# Redesigning a minibinder against a GatB/YqeY domain-containing protein

The target is a bacterial GatB/YqeY domain-containing protein.

Target sequence: MVDDGSAMSTNLEAQLREQLTAAIKAKDLRTANLIRMINTKIMERRTAKGFTGTVDDALILDVIATYKKSMEKARAEYASAGERGKEQIAEIEFEVAWCSKFLPQGLSEAELREAVVKVVAELPSKDPKMAGRVIGAIKKQFGDRADAQLAKKFAEEELAKG

Starting minibinder: SERERREALLEIDAEGVRELLKKIPDPRKRRAIRKLWRKFKRRARRGEGDYWLEYGRFLLEVRKVLR

Structure prediction before any mutation:
Amino acid sequence: MVDDGSAMSTNLEAQLREQLTAAIKAKDLRTANLIRMINTKIMERRTAKGFTGTVDDALILDVIATYKKSMEKARAEYASAGERGKEQIAEIEFEVAWCSKFLPQGLSEAELREAVVKVVAELPSKDPKMAGRVIGAIKKQFGDRADAQLAKKFAEEELAKG
Amino acid sequence: SERERREALLEIDAEGVRELLKKIPDPRKRRAIRKLWRKFKRRARRGEGDYWLEYGRFLLEVRKVLR
């Protein structure tokens, strides 16, 4: 049985500190640099004008999730740049994988496509105008577990079959 | 000492910056990153700010240059 979520939740700051120390000792600069950037983002939240809360695990997870979303967007941009973006994509994929270890596991590409197909099959017609309705239904059912850009892509592909 | 710890960290991170710069073909971007690095080094050697947080800030600025 896993520990209660409260104890695990309050330990994320300590976990990041331990991972940073271990990464420095191992000369794992990729991991160390990523944690350093995450820590800076946390500190920016803590020192933002108007901040009155405390740094807790929920805030830390939000920083990590926000950072991951930013990297996923950057990955898409570099992918359209072809060979020129290859090195940046490799670093982004490392960082996305690291972030994902802390976050609820999202739907796989196959799971998301299957969910989109099911939603489209329930529509009265396969009309490309229904893309927003399909995306909305996926978002309602799966929330952040569904990659919004992939859901849009799959919805448009499936509706075009009509 | 604290100064010795900062110098040891600077040696490690300088190696990382050199490796990063090897992967950047645009000379204008390399020059901008070297300028950011020199600014960070001066602050770190003066003991200004928390080394870990300041290095994270430097890396985020590097990401803006590379974007």

All structures here are models, and the effects on binding are computed estimates that no experiment has tested.

## The face of the binder's third helix

The first variant is L53F/G56S. Binder Leu53 rests against target Asn39 and Met43 and forms a backbone hydrogen bond with Thr40, while binder Gly56 grazes target Arg36, Met37 and Thr40. The predicted effect on binding is unfavorable. The model cannot place this variant reliably on the target. Both substitutions add bulk where the helix lies close to the target, so crowding is plausible, though neither can be singled out.

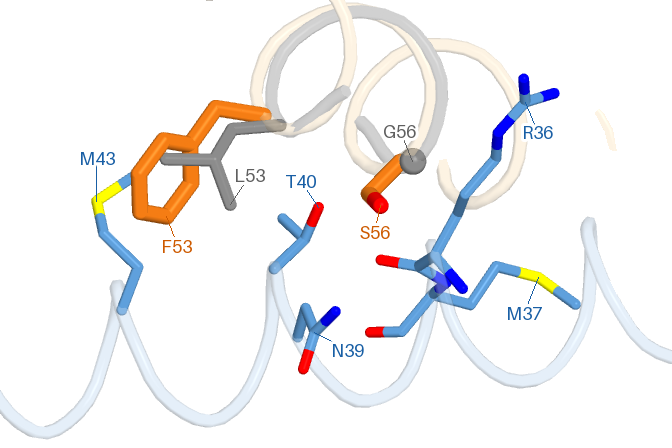
L53F/G56S laid onto the parent's pose near target Arg36, Met37, Asn39, Thr40 and Met43, with old side chains in gray, new ones in orange and target residues in blue. These views use one predicted model apiece and draw its polar contacts as dashes; the text follows the consensus of the predictions, so the two can differ.

Y55L replaces binder Tyr55, which lies against target Arg36. The modeled affinity trails that of the parent sequence, and no dependable binding position emerges. An aromatic ring offers arginine a broad, electron-rich face, which branched leucine probably cannot imitate.

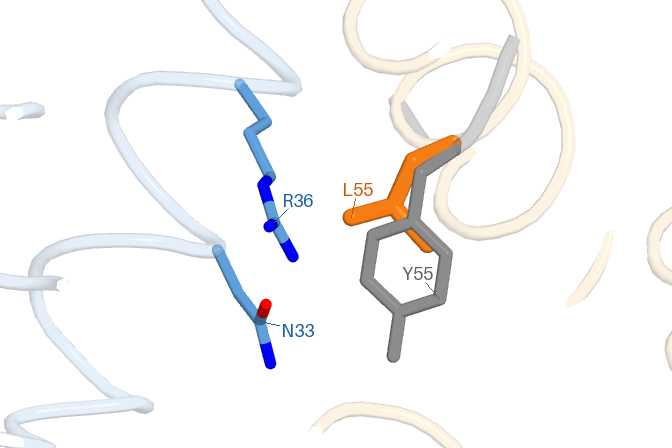
Y55L laid onto the parent's pose, with target Asn33 and Arg36.

G56S/R63Q pairs the serine at position 56 with a change to binder Arg63, which touches target Met37, hydrogen-bonds to Tyr67 and forms a salt bridge with Glu95. The calculation gives weaker binding, again with an uncertain placement. Glutamine lacks the charge for that salt bridge, and serine may crowd the target. G56S appears in two weakened variants, but never alone, so its share is unknown.

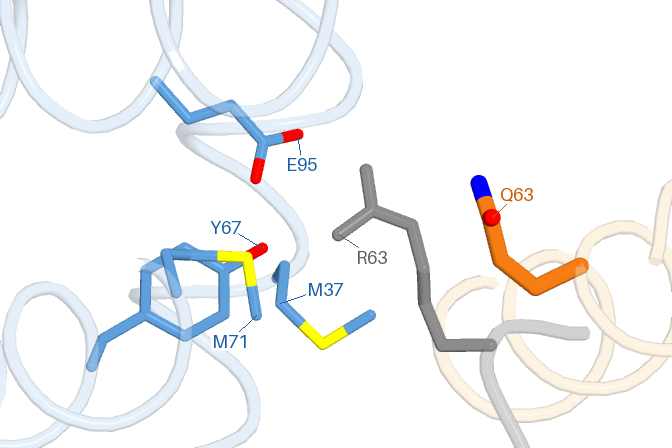
R63Q with target Met37, Tyr67, Met71 and Glu95.

## The two ends of the binder

R5M changes binder Arg5, a first-helix residue with no persistent contact to the target. The predicted effect is favorable, and this variant becomes the parent sequence. Met5 makes no lasting contact either, so the contacts do not explain the gain.

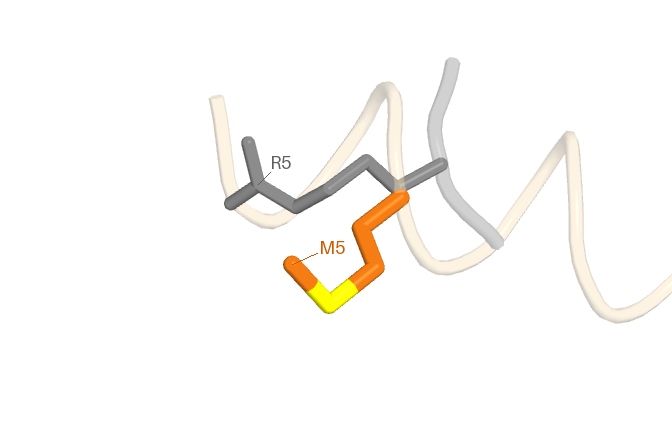
R5M, with no target residue near enough to be drawn.

R67I alters the binder's last residue, an arginine just beyond the third helix that brushes target Met71. The computed affinity falls below the parent's, and Arg67 stays. Ile67 does reach target Tyr78 and Ile92, with a backbone hydrogen bond to Tyr78, while binder Leu53 trades its packing against target Asn39 for packing against Thr40. Engaging the tail may disturb the fit farther along the helix. New contacts alone do not guarantee a better prediction.

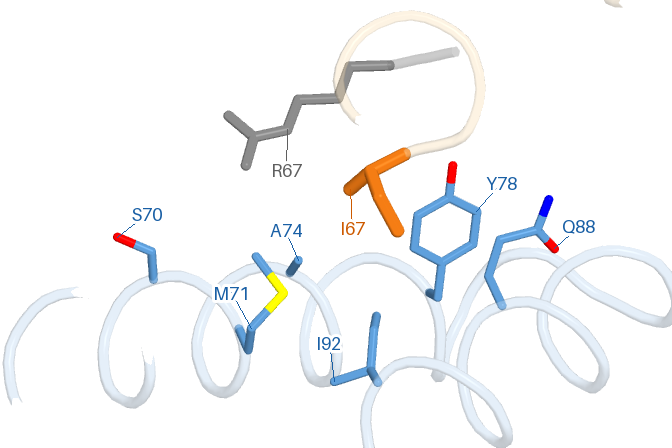
R67I with target Met71, Ala74, Tyr78, Gln88 and Ile92.

## Around target Arg36

Y55A cuts binder Tyr55, the ring beside target Arg36, back to a methyl group. Binding is computed to be much weaker, and the model finds no trustworthy arrangement for the complex. Leucine gave a plain loss here and alanine gives a large one, which suggests that bulk helps but the tyrosine ring serves better.

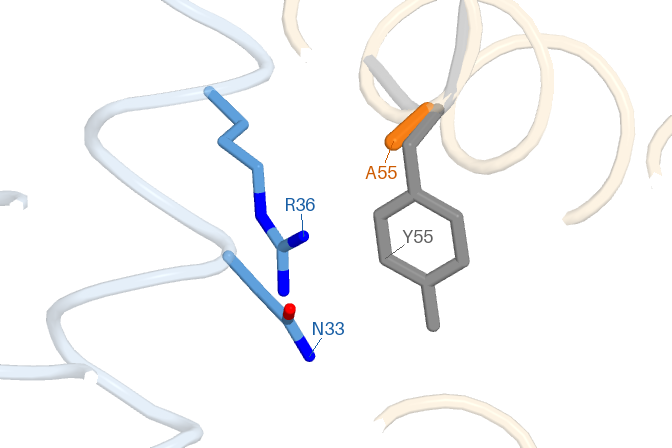
Y55A laid onto the parent's pose, with target Asn33 and Arg36.

E19K/Y55A removes the same ring and also reverses the charge of binder Glu19, a first-helix residue that does not consistently touch the target. The prediction is strongly unfavorable, and the placement remains unresolved. Y55A alone is enough for a loss of this size, so all we learn about Lys19 is that it provides no rescue.

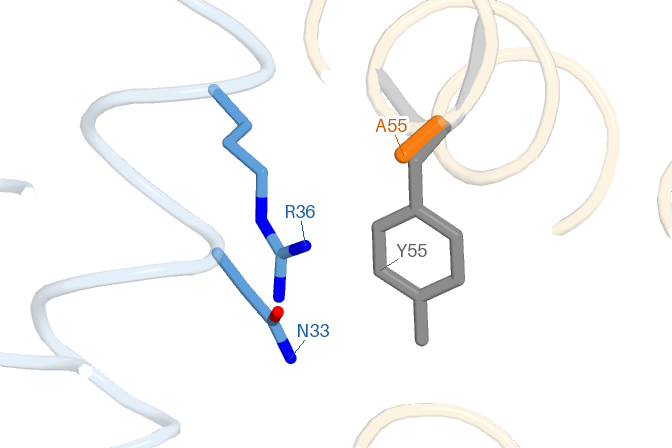
Y55A from E19K/Y55A laid onto the parent's pose, with target Asn33 and Arg36.

W52Q/K64A makes two changes in the third helix. Binder Trp52 lies against target Leu20, Ile24 and Arg36, whereas binder Lys64 has no regular partner on the target. The predicted affinity far exceeds that of the parent sequence, and both substitutions are carried forward with R5M.

Gln52 keeps the contact with Leu20 and hydrogen-bonds to Arg36, while Ala64 remains outside the interface. The binder's first helix also gains contacts, as Leu9 meets target Ile24 and Ile12 meets target Leu29. Removing the bulky tryptophan may let that helix settle onto these hydrophobic residues, while the glutamine amide gives arginine a polar partner. Alanine could also help by favoring helical structure, and the gain cannot be assigned to either substitution alone.

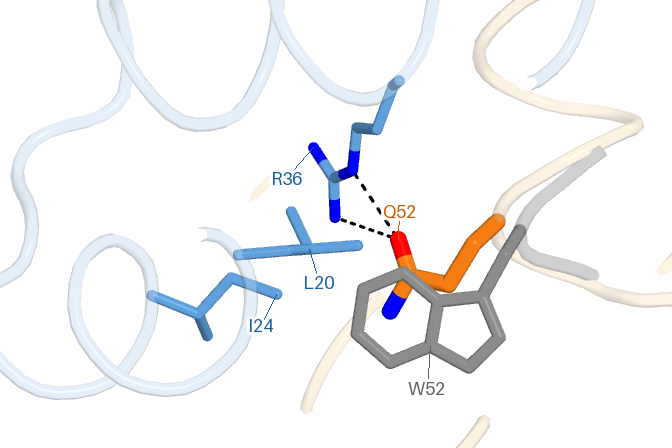
W52Q with target Leu20, Ile24 and Arg36.

## Along the third helix and beside it

R57A shortens binder Arg57, whose contact with target Thr40 is a backbone hydrogen bond. Computed binding is essentially unaltered, and the parent sequence is retained. Ala57 makes the same bond, as expected for an interaction that does not use the arginine side chain.

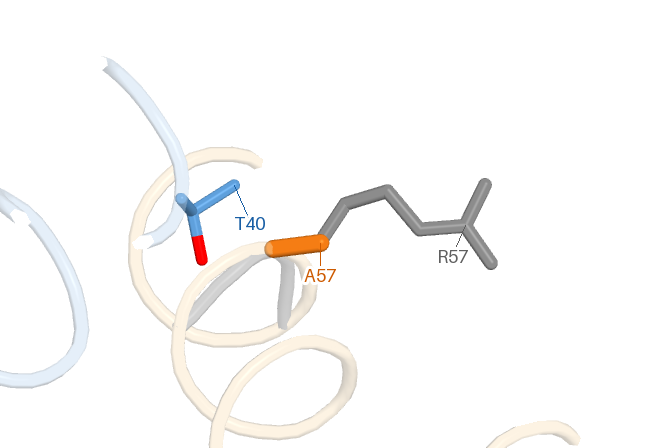
R57A with target Thr40.

R45L/Q52N changes binder Arg45, which sits in the second helix without a stable target contact, and binder Gln52, which touches target Leu20 and hydrogen-bonds to Arg36. No appreciable effect is predicted, and neither substitution is kept. Leu45 stays clear of the target, while Asn52 preserves both interactions and also nestles against Arg36. The shorter amide appears able to do the same job.

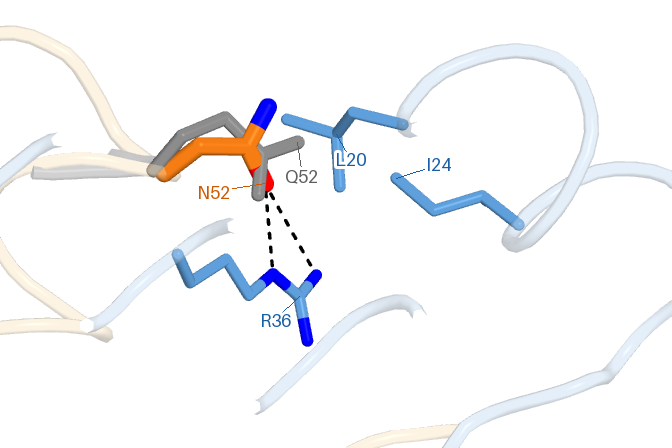
Q52N from R45L/Q52N, with target Leu20, Ile24 and Arg36.

L53S/L60Q makes two of the binder's leucines polar. Leu53 covers target Asn39 and Met43, and Leu60 covers target Met37, Thr40 and Lys41. The modeled affinity falls far short of the parent's. The binder shifts on the target, leaving Ser53 with only a glancing contact to Met43 and Gln60 hydrogen-bonded to target Glu44. That bond seems a poor exchange for the nonpolar surface the leucines buried, although their separate contributions are unknown.

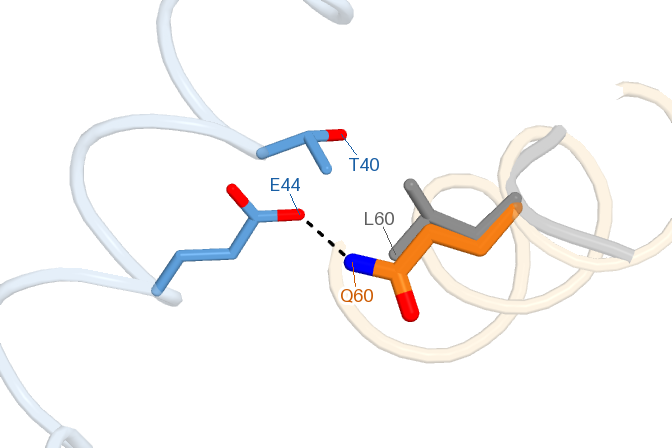
L60Q with target Thr40 and Glu44, with the parent binder laid onto the variant's pose.

L60Y puts an aromatic ring in place of binder Leu60, over target Met37, Thr40 and Lys41. Binding is computed to be about the same, so leucine stays. Tyr60 maintains those contacts and adds a hydrogen bond to the backbone of Met37, but binder Arg57 loses its backbone bond to Thr40. The gain and loss may offset each other, and the site appears to have room for a larger, mostly nonpolar side chain.

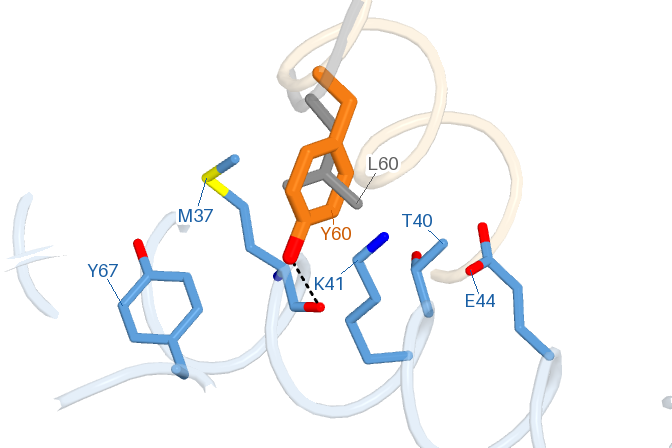
L60Y with target Met37, Thr40, Lys41, Glu44 and Tyr67.

## Where the first and third helices meet the target

I12V/L59V trims binder Ile12, which touches target Leu29, and binder Leu59, which sits against target Asn33 and Met37. The predicted effect is highly unfavorable, and the model no longer settles on a convincing complex. Each valine is one carbon smaller and may fall short of its partners. Valine also suits a helix less well than leucine does. Either substitution, or both, could be responsible.

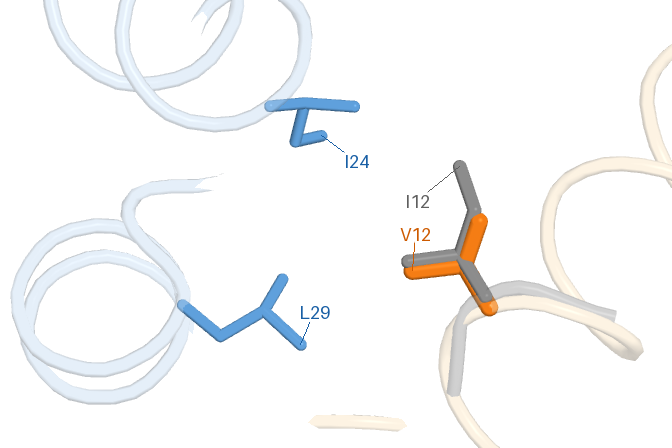
I12V laid onto the parent's pose, with target Ile24 and Leu29.

Q52N now comes alone, shortening the binder glutamine that contacts target Leu20 and Arg36. Its predicted affinity roughly equals that of the parent sequence, which keeps Gln52. Asn52 still touches Leu20 and hydrogen-bonds to Arg36, supporting the idea that either amide fits. Comparison with R45L/Q52N also suggests that R45L has little effect.

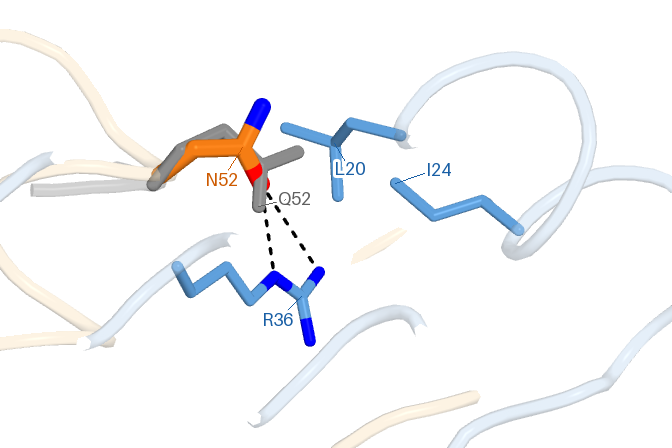
Q52N with target Leu20, Ile24 and Arg36.

L60E/R63M replaces binder Leu60, on the patch formed by target Met37, Thr40 and Lys41, and binder Arg63, the partner of target Met37, Tyr67 and Glu95. The calculation gives far weaker binding, with no reliable docking position. Glutamate brings a charge to a spot that suits leucine or tyrosine, and methionine cannot form the salt bridge. Both are plausible costs, but this variant does not separate them.

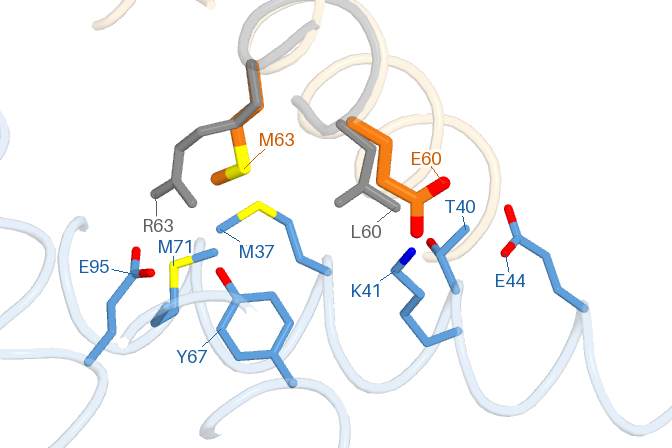
L60E/R63M laid onto the parent's pose, with target Met37, Thr40, Lys41, Tyr67 and Glu95.

L9I/R63K changes binder Leu9, which rests on target Ile24, and again binder Arg63, beside target Met37, Tyr67 and Glu95. Little or no effect is predicted, and the parent sequence stands. Ile9 gives up Ile24 and only skims target Arg36. Lys63 loses the hydrogen bond to Tyr67 but retains the Met37 contact and the Glu95 salt bridge. Set beside the glutamine and methionine variants, this suggests that positive charge matters at position 63, though each came with a second substitution.

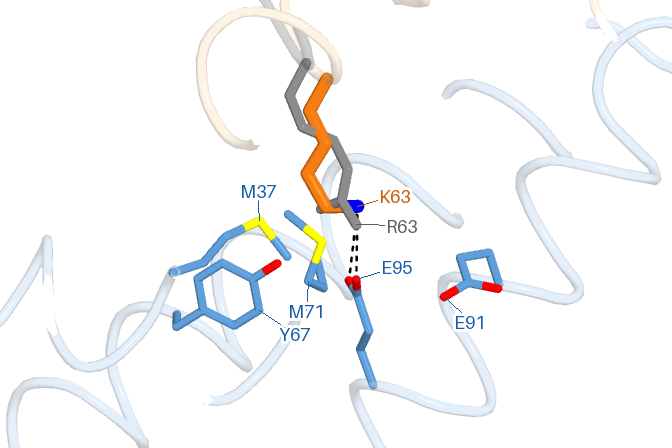
R63K with target Met37, Tyr67, Met71 and Glu95.

## What this target wants from a binder

The best design overall is R5M/W52Q/K64A. It has a confidently modeled interface and is predicted to bind far better than the starting minibinder.

Final sequence: SEREMREALLEIDAEGVRELLKKIPDPRKRRAIRKLWRKFKRRARRGEGDYQLEYGRFLLEVRAVLR

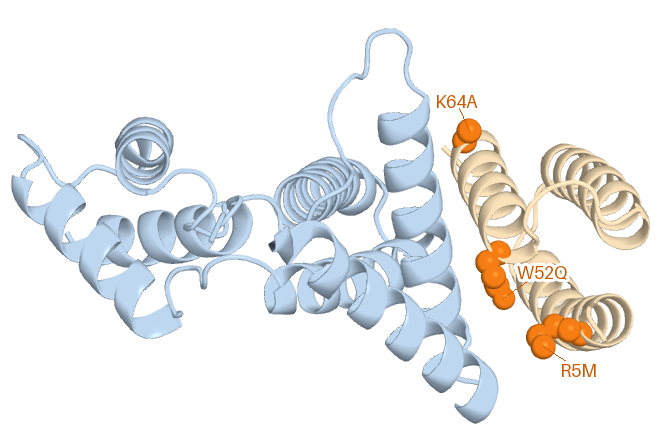
The final complex, with the target in pale blue, the binder in pale orange and the side chains changed by R5M/W52Q/K64A as orange spheres.

The predictions favor surrounding target Arg36 with complementary binder groups: an aromatic ring at position 55, an amide from glutamine or asparagine at 52, and the salt bridge from Asp13, which no variant changes. Tyr55 has the clearest support, since both leucine and alanine weaken predicted binding on their own.

Along the target helix from Asn33 to Met43, the models favor substantial hydrophobic side chains at binder positions 53, 59 and 60. Leucine serves at each, and tyrosine is tolerated at 60. Binder Ile12 and Leu9 extend this packing to target Leu29 and Ile24, though position 9 appears forgiving. At binder position 63, arginine or lysine supplies a positive charge for target Glu95. Position 57 contributes through its backbone and accepts alanine.

The predictions argue against removing the Tyr55 ring or putting isoleucine at the binder's C-terminus. With less certainty, because the substitutions came in pairs, they also discourage enlarging Gly56, placing phenylalanine or serine at 53, putting glutamine or glutamate at 60, shortening Ile12 and Leu59, and removing the charge at 63.